Biochemist: The target is an endonuclease domain-containing protein from Actinomyces.

Target sequence: MQPLPEALARFLRCHVQDDSPLIALDAALHDERVTVGQVRDLLRGPGSARALARLDRASDRARSPLETLARMDLEVAGLSFEDGVEIEGVGEVDLVVEGWVVVELDGYTYHCDEYQFGLDRWRDRRLVARGFLPLRFTRKDVYAHQVVPDVQRALKRWGVSKSVTKAATSTERA

Starting minibinder: MDEVIRFASSKAALYFGDRANNPEETAETRREFRSFSPEAQEAAFELFSLMVGDREFAREYLGL

Predicted structure:
């Protein structure tokens, strides 16, 4: 039996932190190291309900642990979001919350150079020009659960005009 | 298997909290890792790598 599917199935049964199993599971699904079916087959018998509920929340779309953490926090907060959103003239952003708050998660490390730094600034300016609010978070910010409070502050400050009009969806005005 | 999961989870928490750079704690981590069977070491490495999202960091941190 492959060790990874067995380890993930066991992790899903654990009563430790709920976020921890989904971080590993999402990454394994995204990297095609396991399938949902492989893990599901190992979650048989009594006492599997919690693990199966966790498995149902898994996503193969998370490209980093930070995306899983942010997704889980947004779900708990009841905020509407889309992940991996392609925005014309900008590229793919990590998350769009409530249709207009773009969340970028900076999990990247040694490949960051002057060119990439400039691209991020250029992307932010183009997002603003298109009616989005870009918020950029570091690994520490995400682990400290800062994404939701900052998004909620933005929604409170600007969201009355946007939610009332529904004007701020990503391509609405294009 | 439970001990492998606790290992991976606790060390990932150090990484996310920017606490994975303490030499004394790293040495203790490597000692704990080496105490696992070869099969458990593989599982621990794989889980830790997935949780931090950086396989090369995980390899170096565990002394592989």

The structures and binding changes here all come from computation, not measurement.

The first trial is F16->W + L50->F. Binder F16 rests on target P65, L66, R139 and Y143, and binder L50 on target L4, A24, A27 and A28. What happens to binding?

Structural biologist: It probably deteriorates sharply. No reliable complex emerges. Both side chains grow, so crowding is plausible, but either could be responsible.

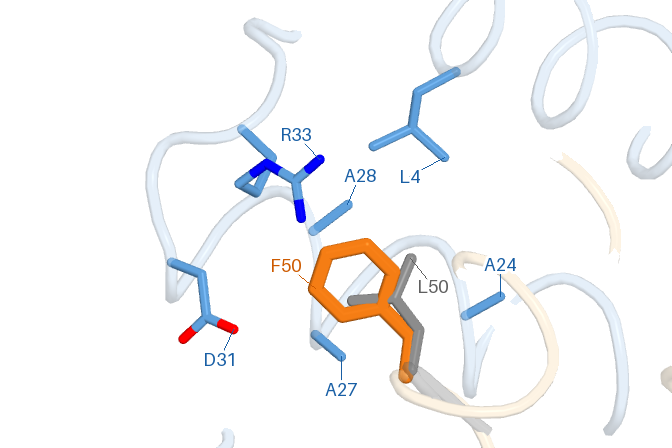
L50->F overlaid on the parent's pose near target L4, A24, A27 and A28, with the old side chain gray, the new one orange and target residues blue. Each close-up shows one of several predicted models, with close polar atoms joined by dashes; the description keeps to bonds found in a majority of the models.

Biochemist: Binder E46 forms a salt bridge with target R33, and M51 lies against target F11, S20 and A24. Does E46->S + M51->Q do anything to binding?

Structural biologist: Yes, it greatly weakens predicted binding. The model cannot place the binder, perhaps because a charge pair disappears while a polar amide meets a largely nonpolar patch.

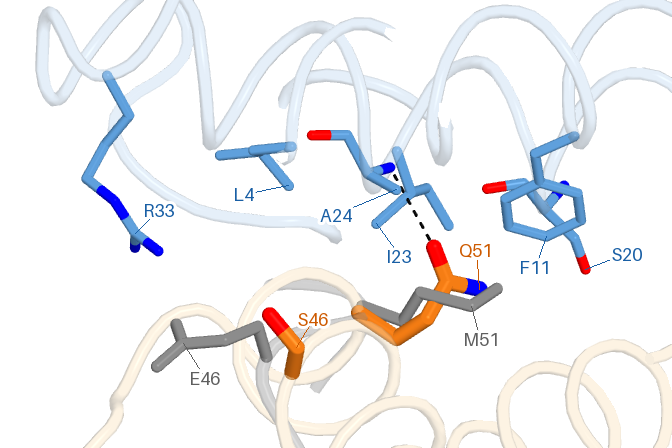
E46->S + M51->Q beside target F11, S20, A24 and R33.

Biochemist: Binder D2 pairs with target R10, and I5 touches target R10, F11 and C14. Tell me whether D2->P + I5->F + F16->E binds better or worse than the parent sequence.

Structural biologist: Worse, by prediction. F5 keeps isoleucine's partners, but P2 loses the salt bridge and E16 only grazes target K140. Binder D18 also loses its bridge to target R139. Those losses may add up.

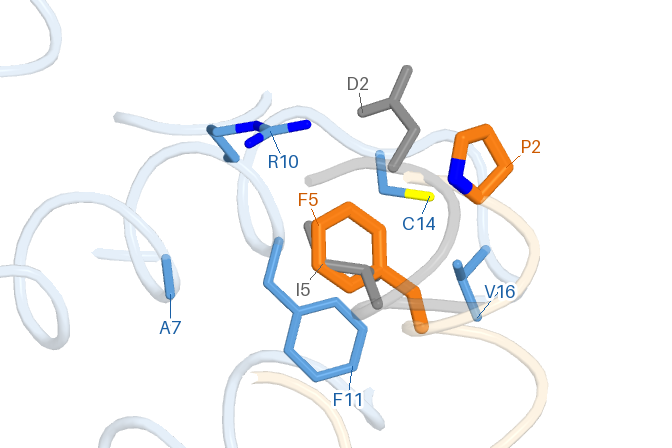
D2->P + I5->F near target R10, F11 and C14.

Biochemist: What happens with D18->G + L50->A, replacing the partner of target R139 and the leucine on target A24, A27 and A28?

Structural biologist: Binding probably falls steeply, and no credible pose remains. Removing both a charge pair and nonpolar bulk may leave too little holding the binder.

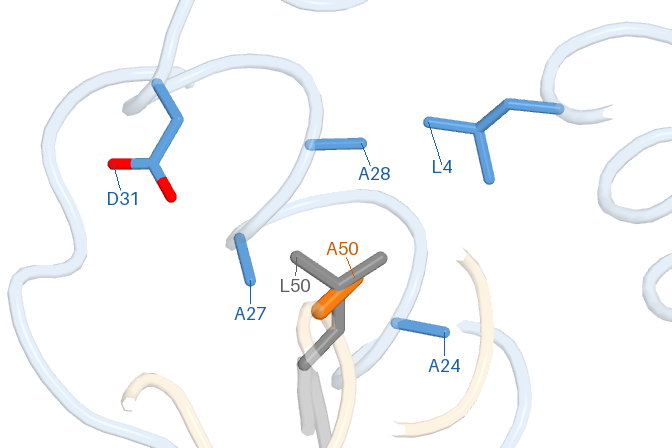
L50->A facing target L4, A24, A27 and A28.

Biochemist: Binder I5 sits on target R10, F11 and C14, while R6 has no stable partner. Does I5->T + R6->D do anything?

Structural biologist: Yes, it strengthens predicted binding, and this becomes the parent sequence. T5 keeps F11, D6 brushes target H15 and Q17, and binder L47 gains target L8 and F11. Smaller side chains may let the helices settle closer, though neither mutation is tested alone.

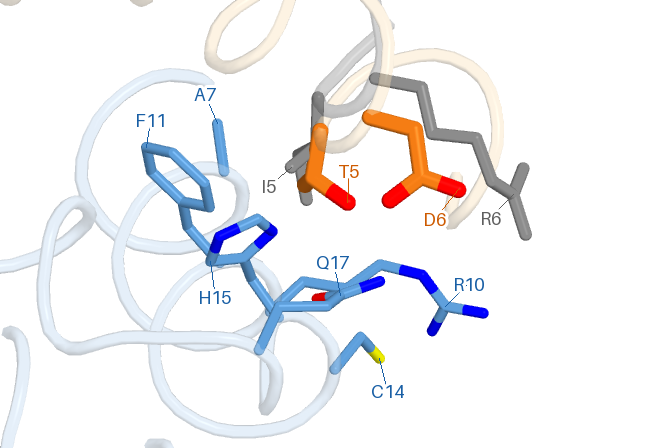
I5->T + R6->D near target R10, F11, H15 and Q17.

Biochemist: Binder S9 touches target F11, L47 covers target A7, L8 and F11, and R55 sits near the like-charged target R33. Is S9->Y + L47->G + R55->K better or worse?

Structural biologist: Much worse, the model predicts, with no dependable pose. Glycine removes nonpolar packing and tends to destabilize helices, and tyrosine may be too large beside F11.

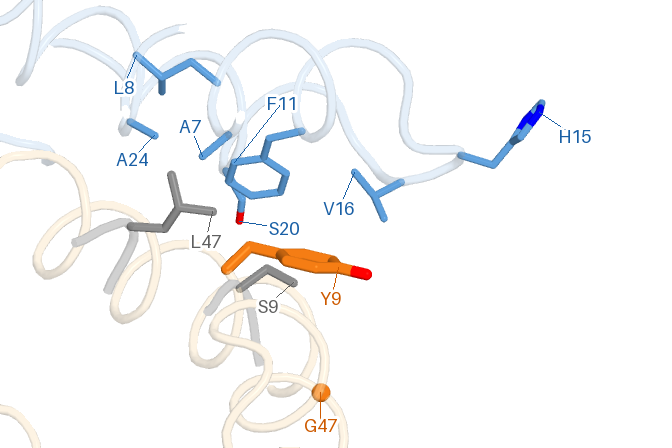
S9->Y + L47->G around target A7, L8 and F11.

Biochemist: What happens with S9->A + M51->A + V52->I? Besides S9 on target F11, M51 contacts target F11, S20, I23 and A24, and V52 grazes target P65.

Structural biologist: Binding probably improves, so all three mutations carry forward. A9 stays on F11 and binder A8 joins it, while A51 and I52 make only slight contact and D2 loses target R10. Alanine favors helices and may allow a closer fit around F11, but the contacts don't settle the cause.

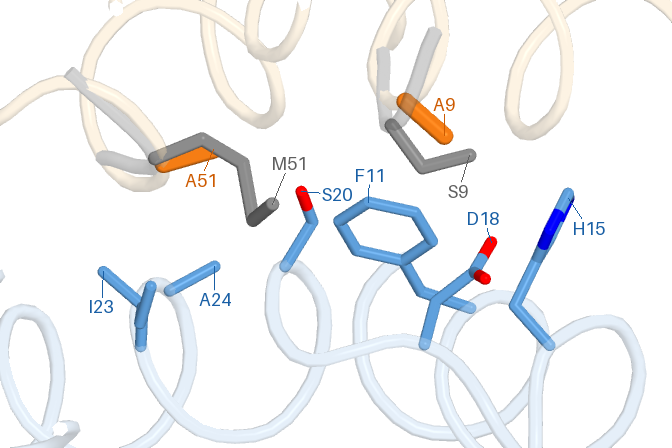
S9->A + M51->A near target F11, S20, I23 and A24.

Biochemist: Binder A13 skims target Y143, and L50 still covers target L4, A24, A27 and A28. Does A13->N + L50->Y do anything?

Structural biologist: Not really, it's predicted to be neutral, so the parent sequence stays. N13 brushes target D18 and S20. Y50 keeps the alanines and hydrogen-bonds to target D31 and R33, perhaps compensating for losing L4. Evidently this site can take a ring.

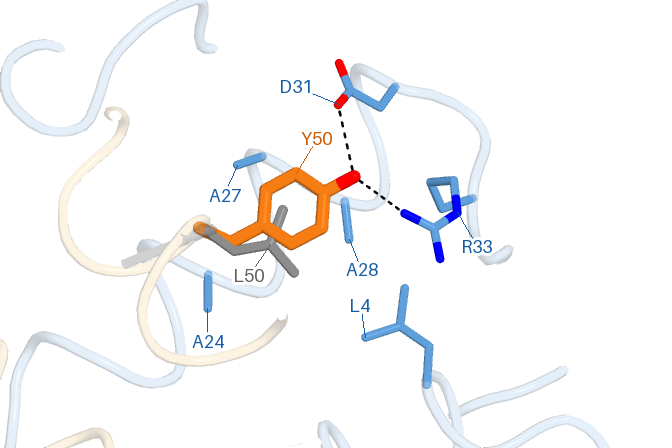
L50->Y among target A24, A27, A28, D31 and R33.

Biochemist: Binder F16 lies on target P65, R139 and Y143, and binder D18 pairs with that arginine. Is F16->W + D18->Y better or worse?

Structural biologist: Far worse in the prediction, which finds no convincing complex. Large rings may crowd this patch, and tyrosine cannot replace aspartate's charge.

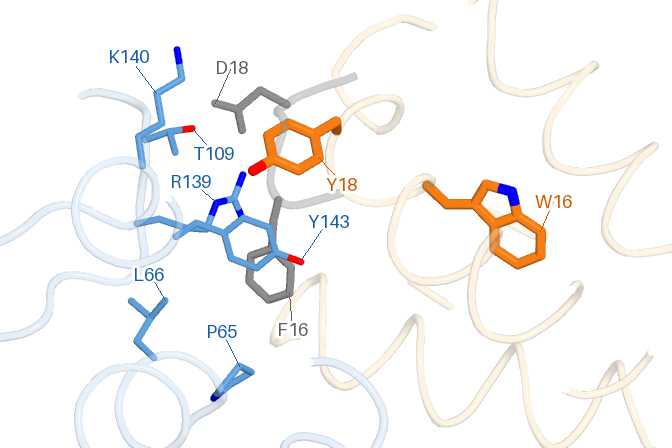
F16->W + D18->Y overlaid on the parent's pose near target P65, R139 and Y143.

Biochemist: Binder T5 now touches target R10 and F11 and hydrogen-bonds to target H15, while G53 grazes target P65. What happens with T5->I + G53->T?

Structural biologist: Binding probably deteriorates badly. I5 regains target C14 and T53 rests on P65, but the H15 bonds vanish, as does binder A8's contact with F11. This suggests that threonine's hydroxyl is worth more than extra nonpolar surface, although replacing a loop glycine could also hurt.

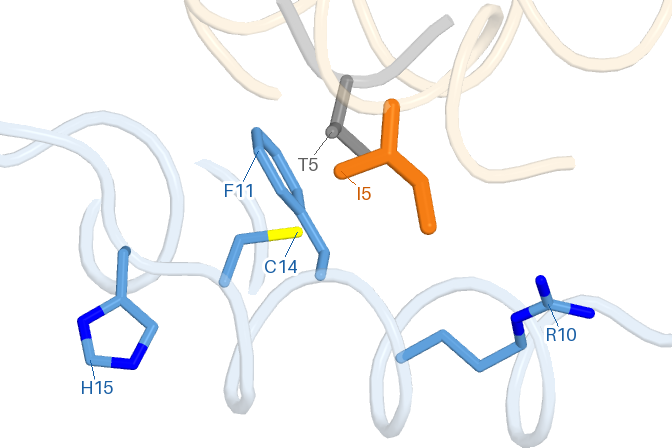
T5->I beside target R10, F11, C14 and H15.

Biochemist: Binder A9 touches target F11, A13 skims target Y143, and N21 has no regular partner. Does A9->V + A13->F + N21->L do anything?

Structural biologist: Yes, it severely weakens predicted binding, leaving no trustworthy pose. Larger side chains at 9 and 13 may hold the first helix off the target.

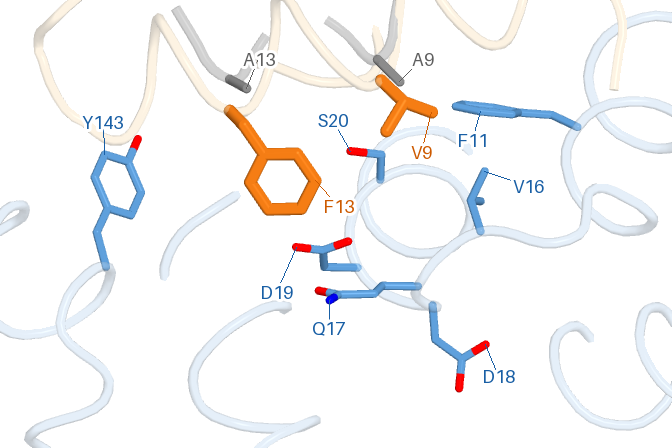
A9->V + A13->F near target F11, D18, S20 and Y143.

Biochemist: Binder F16 contacts target P65, R139 and Y143, whereas E60 makes no lasting contact. Is F16->Q + E60->S better or worse?

Structural biologist: Better, by prediction, and it becomes the parent sequence. Q16 keeps only Y143, S60 stays clear of the target, and binder A9 gains target H15. A slimmer, uncharged side chain at 16 may help the helix seat itself, though E60->S could contribute.

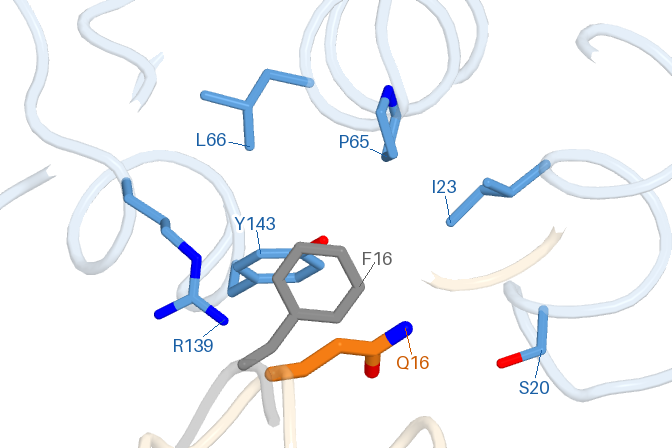
F16->Q near target P65, R139 and Y143.

Biochemist: Binder D2 again pairs with target R10, A9 touches target F11 and H15, and Y15's backbone hydrogen-bonds to target R139. What happens with D2->N + A9->E + Y15->I?

Structural biologist: Binding probably drops a long way. N2 loses its partner, I15 merely grazes R139, and E9 approaches target D18, likely repelling it. Binder T5 and D6 also lose their hydrogen bonds to target H15.

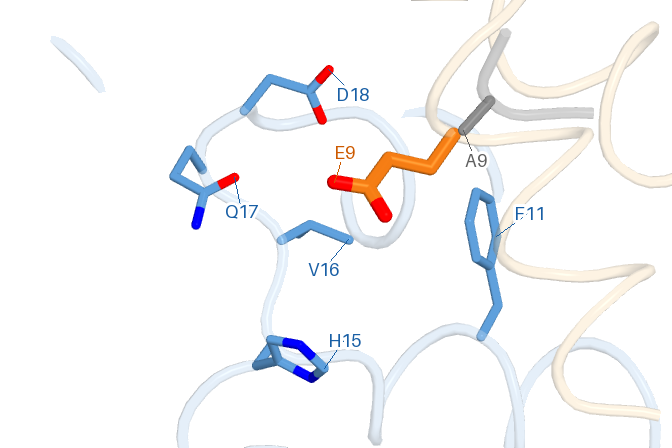
A9->E near target F11, H15, V16 and D18.

Biochemist: Binder Q16 rests on target Y143, A43 brushes target A7, and L50 covers target L4, A24, A27 and A28. Does Q16->D + A43->L + L50->Q do anything?

Structural biologist: Yes, predicted binding is much weaker, with no settled pose. Glutamine probably suits the nonpolar patch less than leucine or a tyrosine ring, and aspartate may be too short for Y143.

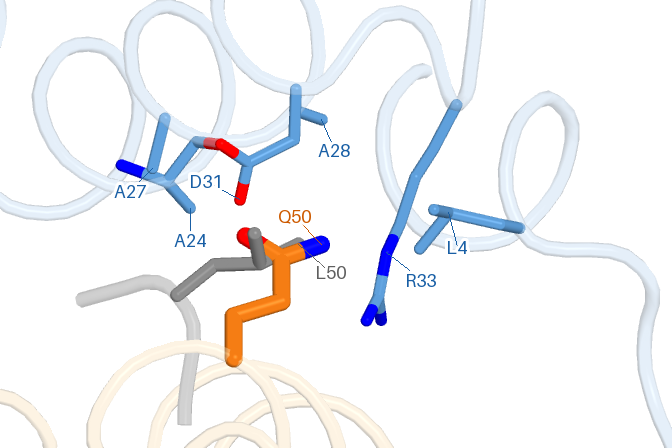
L50->Q facing target L4, A24, A27 and A28.

Biochemist: Binder Y15 bonds to target R139 through its backbone, A43 skims target A7, and R55 neighbors target R33. Is Y15->F + A43->L + R55->K better or worse?

Structural biologist: Far worse, the model says. F15 keeps the backbone bond, L43 meets target P3, and K55 no longer sits by R33, which all looks harmless. But binder T5 and D6 lose their bonds to target H15, perhaps because the binder shifts.

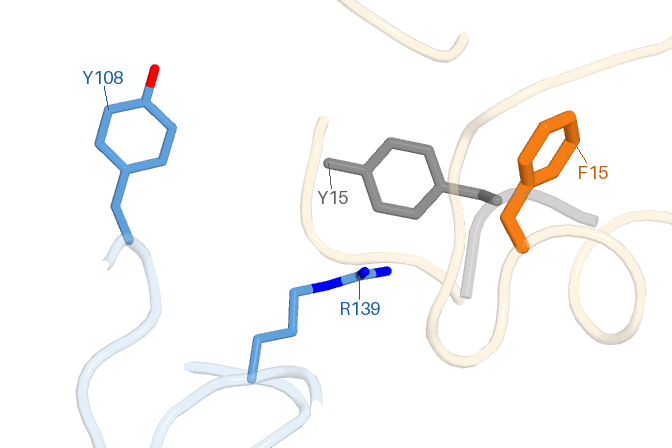
Y15->F beside target Y108 and R139.

Biochemist: Binder M1 lies against target R10, and L47 against target A7, L8 and F11. What happens with M1->L + L47->S?

Structural biologist: Binding probably deteriorates greatly, and the pose becomes uncertain. The first mutation is conservative, so I suspect serine, too small and polar for that hydrophobic patch.

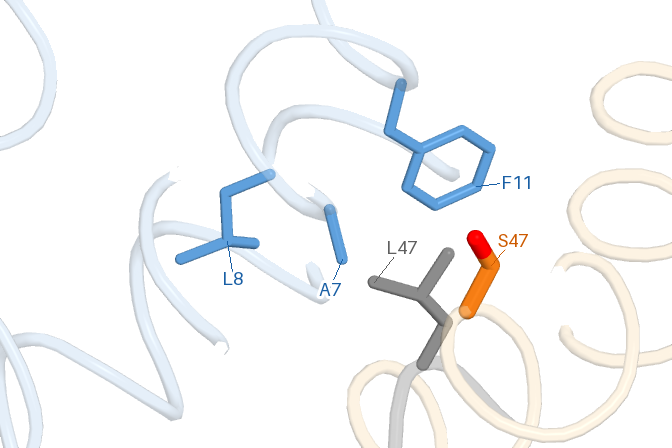
L47->S facing target A7, L8 and F11.

Biochemist: Binder D2 bridges to target R10, G17 has no consistent contact, and L47 occupies that same patch. Does D2->M + G17->N + L47->H do anything?

Structural biologist: Yes, it weakens predicted binding drastically, and no reliable complex forms. Histidine's polar ring likely substitutes poorly for leucine, and the salt bridge goes too.

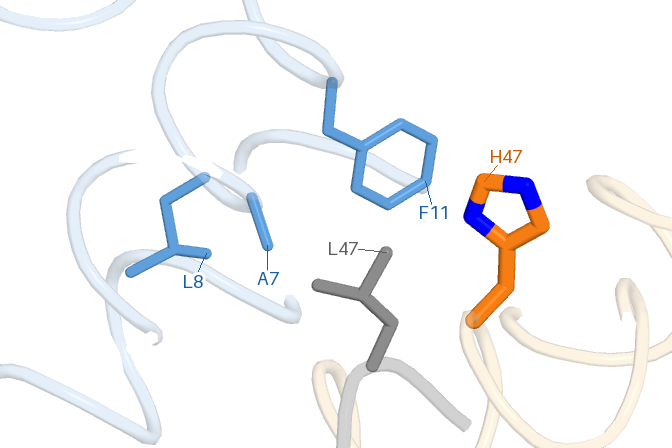
L47->H facing target A7, L8 and F11.

Biochemist: Which design is best overall?

Structural biologist: The one carrying I5->T + R6->D + S9->A + F16->Q + M51->A + V52->I + E60->S. Its interface is confidently modelled, and it is predicted to bind far better than the start.

Final sequence: MDEVTDFAASKAALYQGDRANNPEETAETRREFRSFSPEAQEAAFELFSLAIGDREFARSYLGL

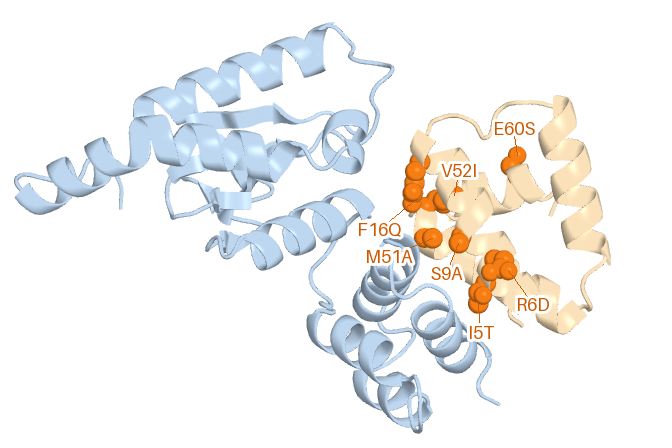
The final complex, with the target pale blue, the binder pale orange and side chains that differ from the start as orange spheres.

Biochemist: So what does this target want from a binder?

Structural biologist: The predictions favor a nonpolar core: binder L47 on target A7, L8 and F11, and L50 on target L4, A24, A27 and A28, where tyrosine also seems tolerated. They favor small residues around F11, namely binder A8, A9 and A51, with T5 and D6 hydrogen-bonding to target H15. At the edges, acidic binder D2, D18 and E46 pair with target R10, R139 and R33, while binder Y15's backbone bonds to R139 and uncharged Q16 meets target Y143.

They disfavor small or polar replacements at binder 47, alanine or glutamine at 50, larger residues at 9, tryptophan or acids at 16, and anything that breaks the bonds to target H15. Because every trial combines mutations, each single-position preference remains an inference.